Edits to a minibinder against RuvA

Target, the Holliday junction branch migration complex subunit RuvA from Bacteroides thetaiotaomicron: MIEYVRGELAELSPATAVIDCNGVGYAANISLNTYSAIQGKKNCKLYIYEAIREDAYVLYGFADKQEREIFLLLISVSGIGGNTARMILSALSPAELVNVISTENANLLKTVKGIGLKTAQRVIVDLKDKIKTMGATVAGGSASAGMLLQSASVEVQEEAVAALTMLGFAAAPSQKVVLAILKEEPDAPVEKVIKLALKRL

Starting binder, 82 residues: GFLRAIFEEILYLQRNGRGVDPRIMNGIHRGFTSLLREEAHTPAMARENRRMREILAVAHRAFMRRRMEEAMEAEEHAHHHQ

This is the structural model for those sequences.
């Protein structure tokens, strides 16, 4: 059984990540929570669930063990498959899902594609006690610090200028400010460059 | 003011933007919400900036969800042709 894959993040979309492990590319279906956690990294580690059927072999990838455990709990509920569980974890963070189940908010669960009222109620009934014990770790919030170790200054420059022009700032002044910021802080991540540029523009 | 004008543009893009690169949008969202936290110099500003961050968080999640849904629909289509 594959517990995790670790390697170069070769391809990334909101729905899929490809991790290159010494020349073997593992394609994994991911949630938006995982997408957000690994976006911008050169290398990452994904925890894996292997969905093996006679007609398919699908990998699901997770940024941490907690998200994988919640996913496994979700697919244990009748009427919840892997793609529906991905949609739930894309619409709700682990903390939000714990809250929704704890407060029995079936109406919110119904808003997720593939979930009707009956299935939403079943998720709440089946998982209410199980998910309480998993929810204690959600208070921290900001686990993205590892992205600061990746070198991408030219890409950061281009992304920051694209962001500022998308917001309606002129390209030439935006480029000048972005270059000045990167000269002062060559290792700044794109979100910091954008923040500092907005203060100066 | 200035923060409000940027807030409205970001919110418009998250709700109505077509062809917006999710990588670029994520950088905008993270950068501007950080600015809103930093520029809270009075209790009234802090309250307004918190409200703006809350609204943007909802819109950003919806934007990213739509991109995820589009990718999954393309995945289903490709599966039917195999």
């Amino acid at each position: 059984m594959i517990e995790y894959v670790r390697g170069e993040l070769a391809e990334l979309s909101p729905a899929t990540a490809v991790i290159d492990c010494n020349g073997v590319g593992y394609a994994a279906n991911i949630s938006l929570n995982t997408y957000s956690a690994i976006q911008g990294k050169k290398n990452c580690k994904l925890y894996i669930y292997e969905a093996i059927r006679e007609d398919a072999y699908v990998l699901y990838g997770f940024a941490d063990k907690q998200e994988r455990e919640i996913f496994l709990l979700l697919i244990s509920v009748s009427g919840i498959g892997g793609n529906t569980a991905r949609m739930i974890l894309s619409a709700l963070s682990p903390a939000e899902l714990v809250n929704v189940i704890s407060t029995e908010n079936a109406n919110l669960l119904k808003t997720v594609k593939g979930i009707g009222l009956k299935t939403a109620q079943r998720v709440i009934v089946d998982l209410k006690d199980k998910i309480k014990t998993m929810g204690a770790t959600v208070a921290g919030g900001s686990a993205s610090a590892g992205m600061l170790l990746q070198s991408a200054s030219v890409e950061v420059q281009e992304e920051a200028v694209a962001a500022l022009t998308m917001l309606g700032f002129a390209a030439a002044p935006s480029q000048k400010v972005v270059l000045a910021i990167l000269k002062e802080e060559p290792d700044a991540p794109v979100e910091k460059v954008i923040k500092l540029a907005l203060k100066r523009l | 003011g200035f923060l409000r004008a940027i807030f409205e543009e970001i919110l418009y893009l998250q709700r109505n933007g077509r062809g917006v690169d999710p990588r670029i949008m994520n950088g905008i969202h993270r950068g501007f919400t950080s600015l809103l936290r930093e520029e809270a110099h009075t209790p009234a500003m802090a309250r307004e900036n918190r409200r703006m961050r809350e609204i943007l968080a909802v819109a950003h999640r919806a934007f990213m969800r739509r991109r995820m849904e589009e990718a999954m629909e393309a995945e289903e289509h490709a599966h039917h042709h195999q």

The site has two main patches. Binder helices 1 and 2 cover the target's hydrophobic Met166, Leu167, Phe169 and Leu198 and reach its charged Glu159, Lys195 and Lys199. Helix 3 lies against the target's Ala15, Leu32 and Met87.

All structures and changes in binding described here come from calculation, not experiment. Each candidate is compared with the baseline, the best design so far. Edited residues belong to the binder, and the partners they touch belong to the target.

What does R30P/R65M/M72L do, given that Arg30 touches Glu191, Arg65 touches Met87, and Met72 touches Asn83 and Met87? Computed binding drops sharply, and the candidate cannot be placed reliably on the target. Proline may disrupt helix 2, though no single edit can be blamed.

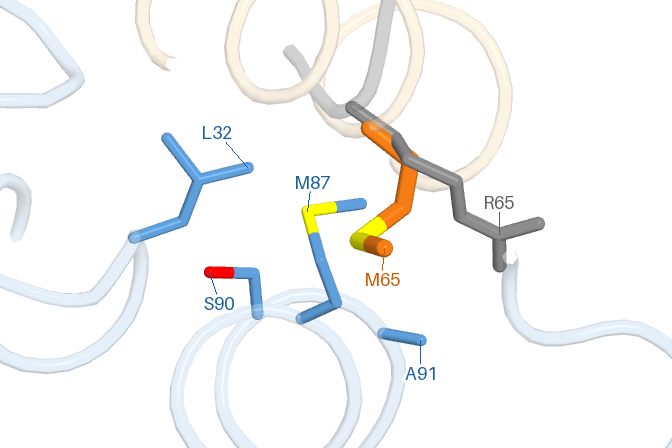
R65M is overlaid on the earlier pose, with the old side chain gray, the new one orange, and target Leu32, Met87, Ser90 and Ala91 blue. Only one of the repeated predictions is pictured each time, with dashes for its possible hydrogen bonds; the description keeps to bonds found in a majority of the models.

How does R65Q alone fare, replacing the arginine that rests on Met87? It is expected to enhance affinity and becomes the baseline. Gln65 keeps Met87, adds Ala91 and Val112, and hydrogen-bonds to the backbone of Thr111 and Lys113. A shorter, neutral amide probably suits this target loop.

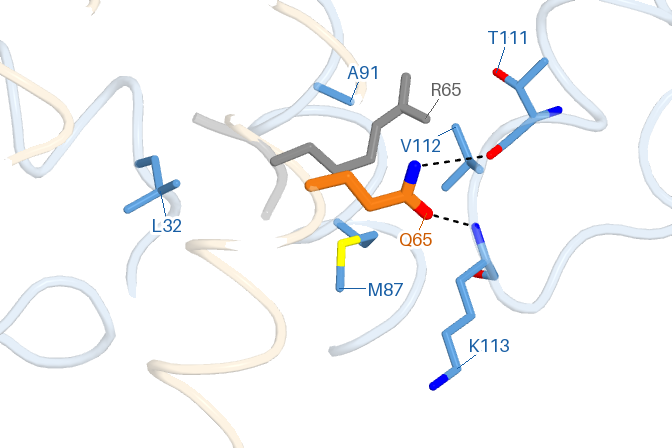
R65Q is shown with target Met87, Ala91, Thr111, Val112 and Lys113.

What follows from I10T in helix 1, where Ile10 lies against Leu167? The candidate is predicted to bind far worse. Thr10 only grazes Leu167, and binder Ile24 loses Glu159 and Ala162. Threonine is likely too small and polar to cover the leucine.

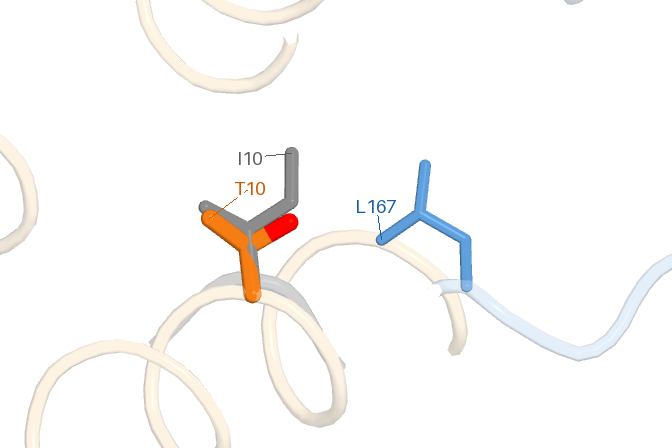
I10T is shown beside target Leu167.

Arg23 hydrogen-bonds to the Gln39 backbone and pairs with Glu159, while Glu39 and Arg67 brush Lys199 and Leu32, respectively. How does R23M/E39W/R67H compare? The calculation disfavors it. Met23 shifts to Tyr35 and Ser36, Trp39 meets Lys199, and His67 meets Pro14 and Leu32. The added packing may not repay the lost salt bridge and hydrogen bond.

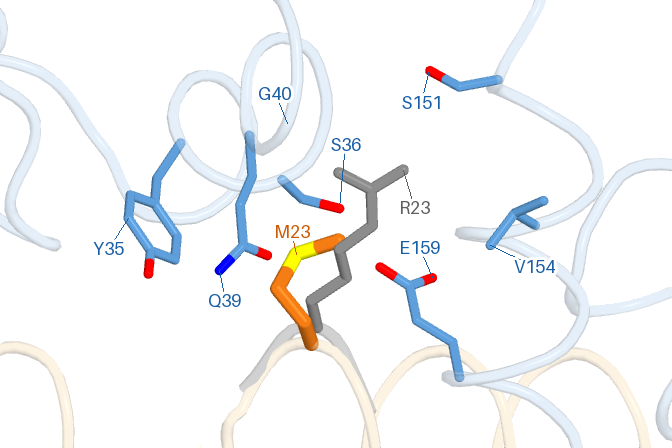
R23M is shown with target Tyr35, Ser36, Gln39 and Glu159.

What about F2V/G31W, where Phe2 sits on Phe169 and Leu198, and Gly31 hardly reaches Glu191 and Lys195? The pair is expected to reduce affinity greatly. Val2 has no lasting contact, and Trp31 touches Ile194 and Leu198, while binder Leu35 loses Lys195, Leu198 and Lys199. Tryptophan may crowd out that leucine as valine gives up an aromatic anchor.

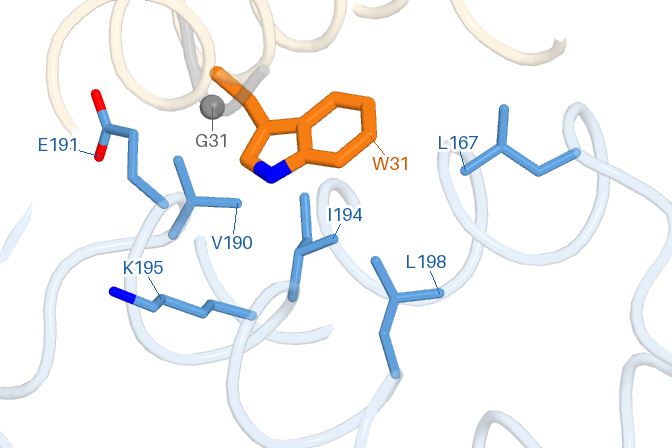
G31W is shown with target Glu191, Ile194, Lys195 and Leu198.

In helix 3, Met64 touches Leu32, and Met68 nestles among Ala15, Ser31, Leu32, Met87 and Ser90. What does M64I/M68F do? Computed binding falls steeply, with no dependable pose to inspect. Branched and aromatic side chains may fit here less readily than flexible methionines.

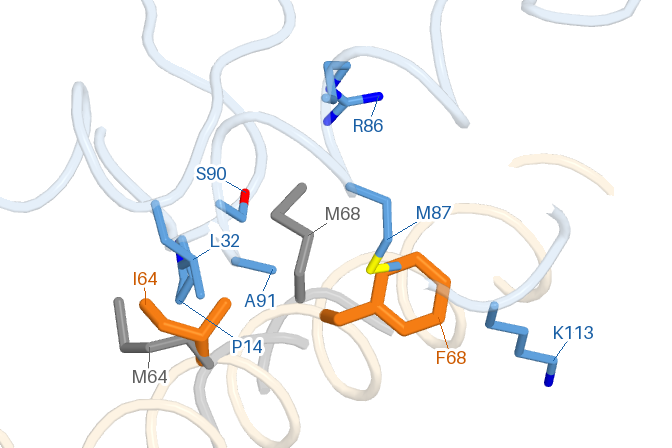
M64I/M68F is overlaid on the earlier pose near target Leu32, Arg86, Met87 and Ser90.

Does I24V matter, given that Ile24 in helix 2 contacts Glu159, Ala162, Ala163 and Met166? Computed binding is essentially unchanged, and the baseline keeps isoleucine. Val24 retains just the alanines, which suggests that a compact hydrophobic contact suffices.

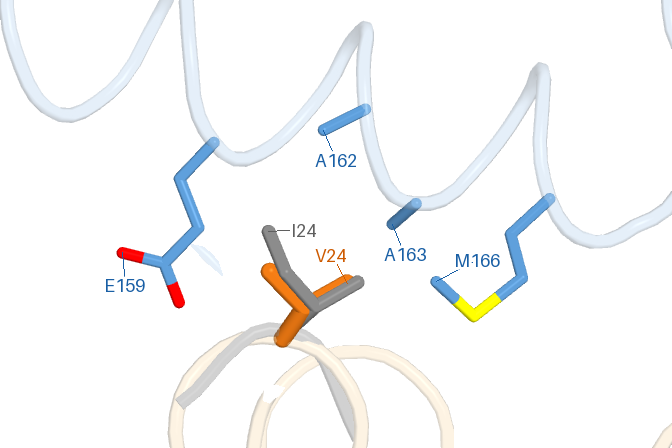
I24V is shown with target Glu159, Ala162, Ala163 and Met166.

What happens when D21F replaces a loop aspartate that hydrogen-bonds to Gln39? The candidate is predicted to bind about equally well and is not kept. Phe21 skims Tyr35 and Gln39, while binder Met68 gains Arg86, perhaps offsetting the lost bond.

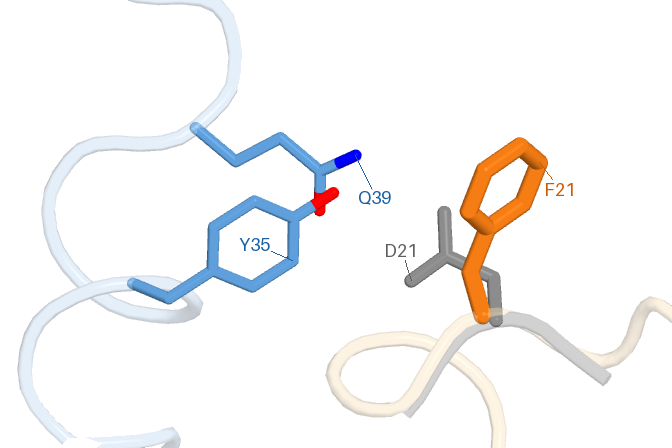
D21F is shown beside target Tyr35 and Gln39.

How does E9K/E75Y fare, where Glu9 leans on Leu167 and Glu75 hydrogen-bonds to Thr16? The calculation favors it, and both edits enter the baseline. Lys9 still touches Leu167, and Tyr75 lies against Arg86. The charge reversal or the aromatic contact could be responsible, but their effects are not separated.

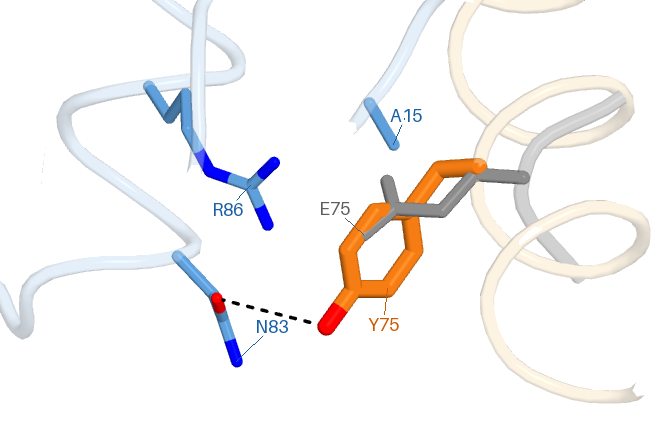
E75Y is shown with target Ala15, Asn83 and Arg86, with the old binder overlaid on the new pose.

Val20 touches Met166, Asn26 hydrogen-bonds to Glu96, and Tyr75 rests on Arg86. What comes of V20I/N26M/Y75E? Computed binding goes up, making this the baseline. The pose shifts: Ile20 keeps Met166, Met26 meets Ser36 and Leu149, and the restored Glu75 makes only glancing contact. Binder Asp21 and Arg23 gain hydrogen bonds to Gln39 and the Ser36 backbone, respectively, so the benefit may come from reseating the whole segment.

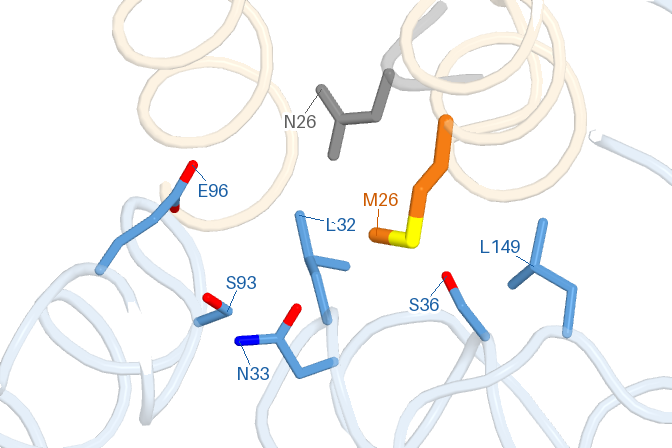
N26M is shown with target Ser36, Glu96 and Leu149.

What does M26V/L35M do, with Met26 on Ser36 and Leu149, and Leu35 on Lys195, Leu198 and Lys199? It is expected to reduce affinity. Met35 keeps the same partners, but Val26 holds none, and binder Arg23 and Arg30 lose backbone bonds to Gln150 and Met147. Valine's short reach is the likelier cause.

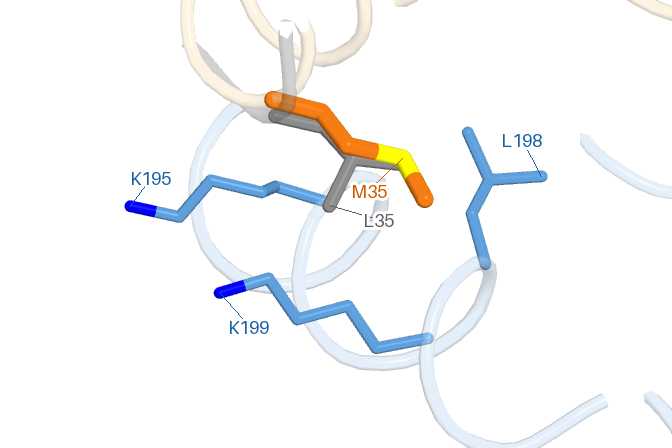
L35M is shown with target Lys195, Leu198 and Lys199.

How does K9Q compare, replacing the lysine against Leu167? It is strongly disfavored by the calculation. Gln9 keeps Leu167 and adds a hydrogen bond to the Met166 backbone, so local contacts do not explain the result. Farther away, binder Arg23 and Met26 both lose Leu149, which may contribute.

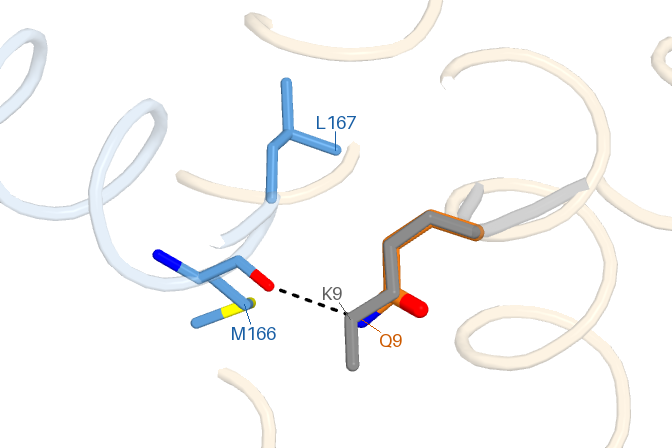
K9Q is shown beside target Met166 and Leu167.

Asp21 now hydrogen-bonds to Tyr35 and Gln39, Glu38 pairs with Lys195 and Lys199, and Met68 sits by Leu32 and Met87. What follows from D21W/E38D/M68Y? The candidate is predicted to bind worse. Tyr68 adds hydrogen bonds to Arg86 and the Ile30 backbone, but Trp21 finds no stable partner and the shorter Asp38 reaches only Lys195. Those polar losses may outweigh the gains.

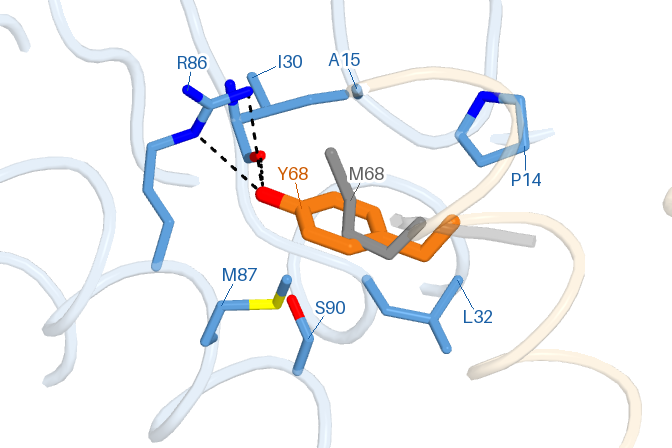
M68Y is shown with target Ile30, Leu32, Arg86 and Met87.

What about I20V/R30L, where Ile20 touches Met166, and Arg30 touches Glu191 and bonds to the Met147 backbone? Computed binding goes far down. Both new residues keep the packing, but leucine's side chain cannot make the hydrogen bond. Binder Arg23 and Met26 also lose Leu149, suggesting a looser hold on that target loop.

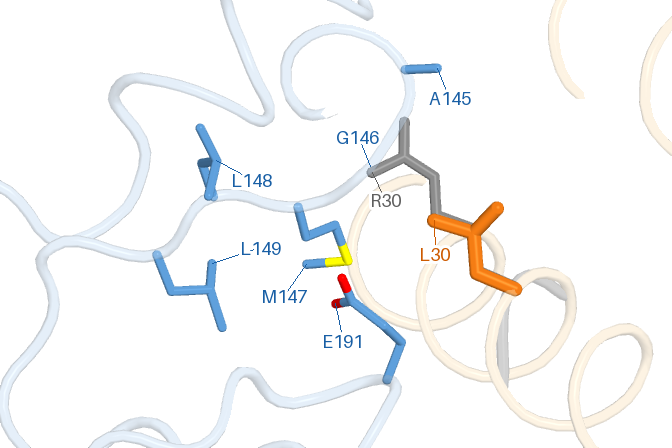
R30L is shown with target Met147, Leu149 and Glu191.

Ile10 covers Leu167, Ile24 meets Glu159, Ala163 and Met166, and Arg30 bonds to Met147. How does I10L/I24Y/R30I fare? A large reduction in affinity is expected. Leu10 scarcely reaches Leu167, Tyr24 trades Ala163 for Ala162, and Ile30 keeps only Glu191. Altered shape and the missing hydrogen bond could both contribute.

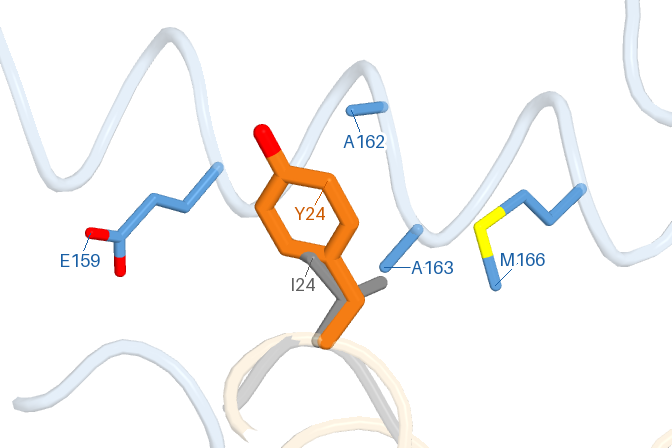
I24Y is shown with target Glu159, Ala162, Ala163 and Met166.

Gln65 bonds to the backbone of Thr111 and Lys113, Ala71 touches Pro14 and Ala15, and Glu75 brushes Ser13, Ala15 and Thr16. What does Q65M/A71M/E75M do? The calculation heavily disfavors it. Met65 lies among Leu32, Met87, Ser90 and Ala91, Met71 meets Ser13 and Pro14, and Met75 meets Thr16. This packing probably cannot replace glutamine's hydrogen bonds, although the edits act together.

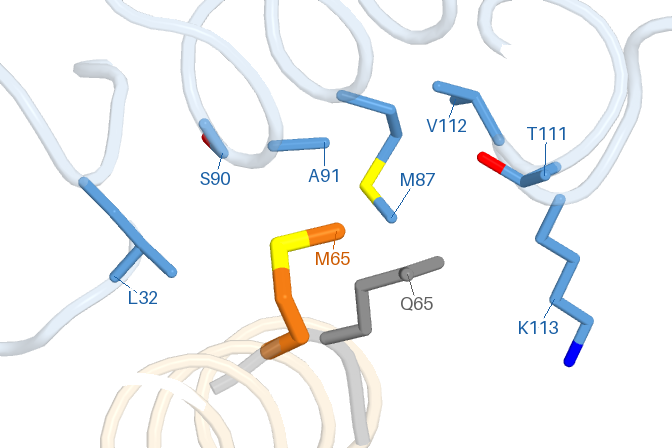
Q65M is shown with target Met87, Ala91, Thr111 and Lys113.

What happens with D21L alone, replacing the aspartate bonded to Tyr35 and Gln39? It is predicted to bind worse. Leu21 loses both bonds and merely grazes Gln39. Since phenylalanine is tolerated on an earlier baseline, aspartate seems to matter more once the pose has shifted.

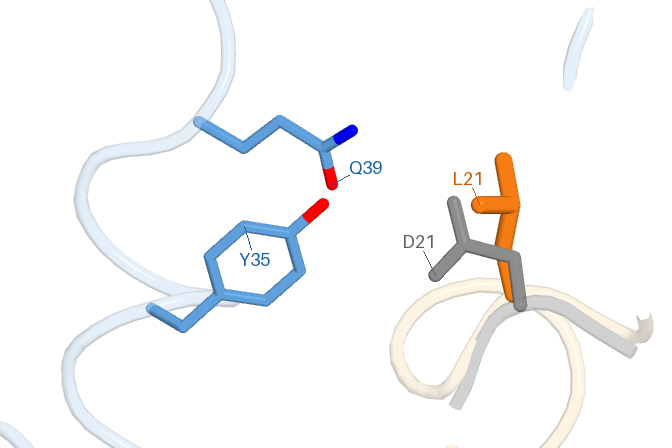
D21L is shown beside target Tyr35 and Gln39.

The best design overall carries E9K/V20I/N26M/R65Q, has a confidently modelled interface, and is predicted to bind far better than the start: GFLRAIFEKILYLQRNGRGIDPRIMMGIHRGFTSLLREEAHTPAMARENRRMREILAVAHRAFMQRRMEEAMEAEEHAHHHQ

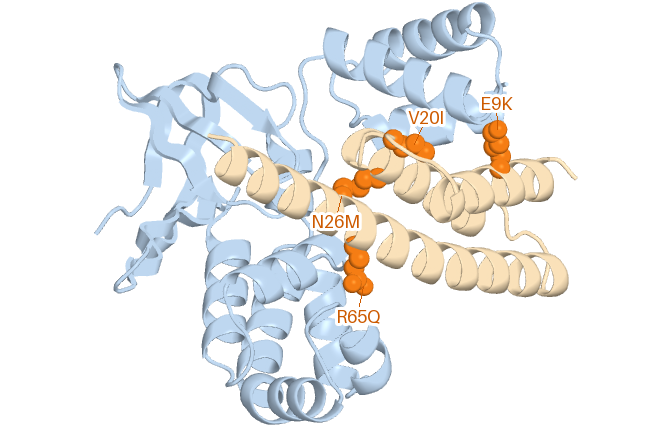
The final complex shows the target in pale blue and the binder in pale orange, with side chains that differ from the start as orange spheres.

The predictions favor hydrophobic cover for the target's Met166, Leu167, Phe169 and Leu198, supplied by binder Phe2, Ile10, Leu13, Ile20, Ile24, Ile28 and Leu35, with valine tolerated at position 24. Flexible methionines suit binder position 26, by target Leu149, and positions 64 and 68, by target Leu32.

Around this packing, they favor polar side chains with the reach to meet specific partners. The clearest case is binder Gln65 against the target's loop backbone. The binder's Asp21, Arg23 and Arg30 add hydrogen bonds, its Arg23 and Glu38 form salt bridges, and lysine is preferred to glutamine at position 9 for unclear reasons. The calculations argue against a small polar residue at position 10 and, mostly through combined edits, against shrinking Phe2, adding bulk at position 31, putting proline in mid-helix, or trading these polar contacts for hydrophobic ones.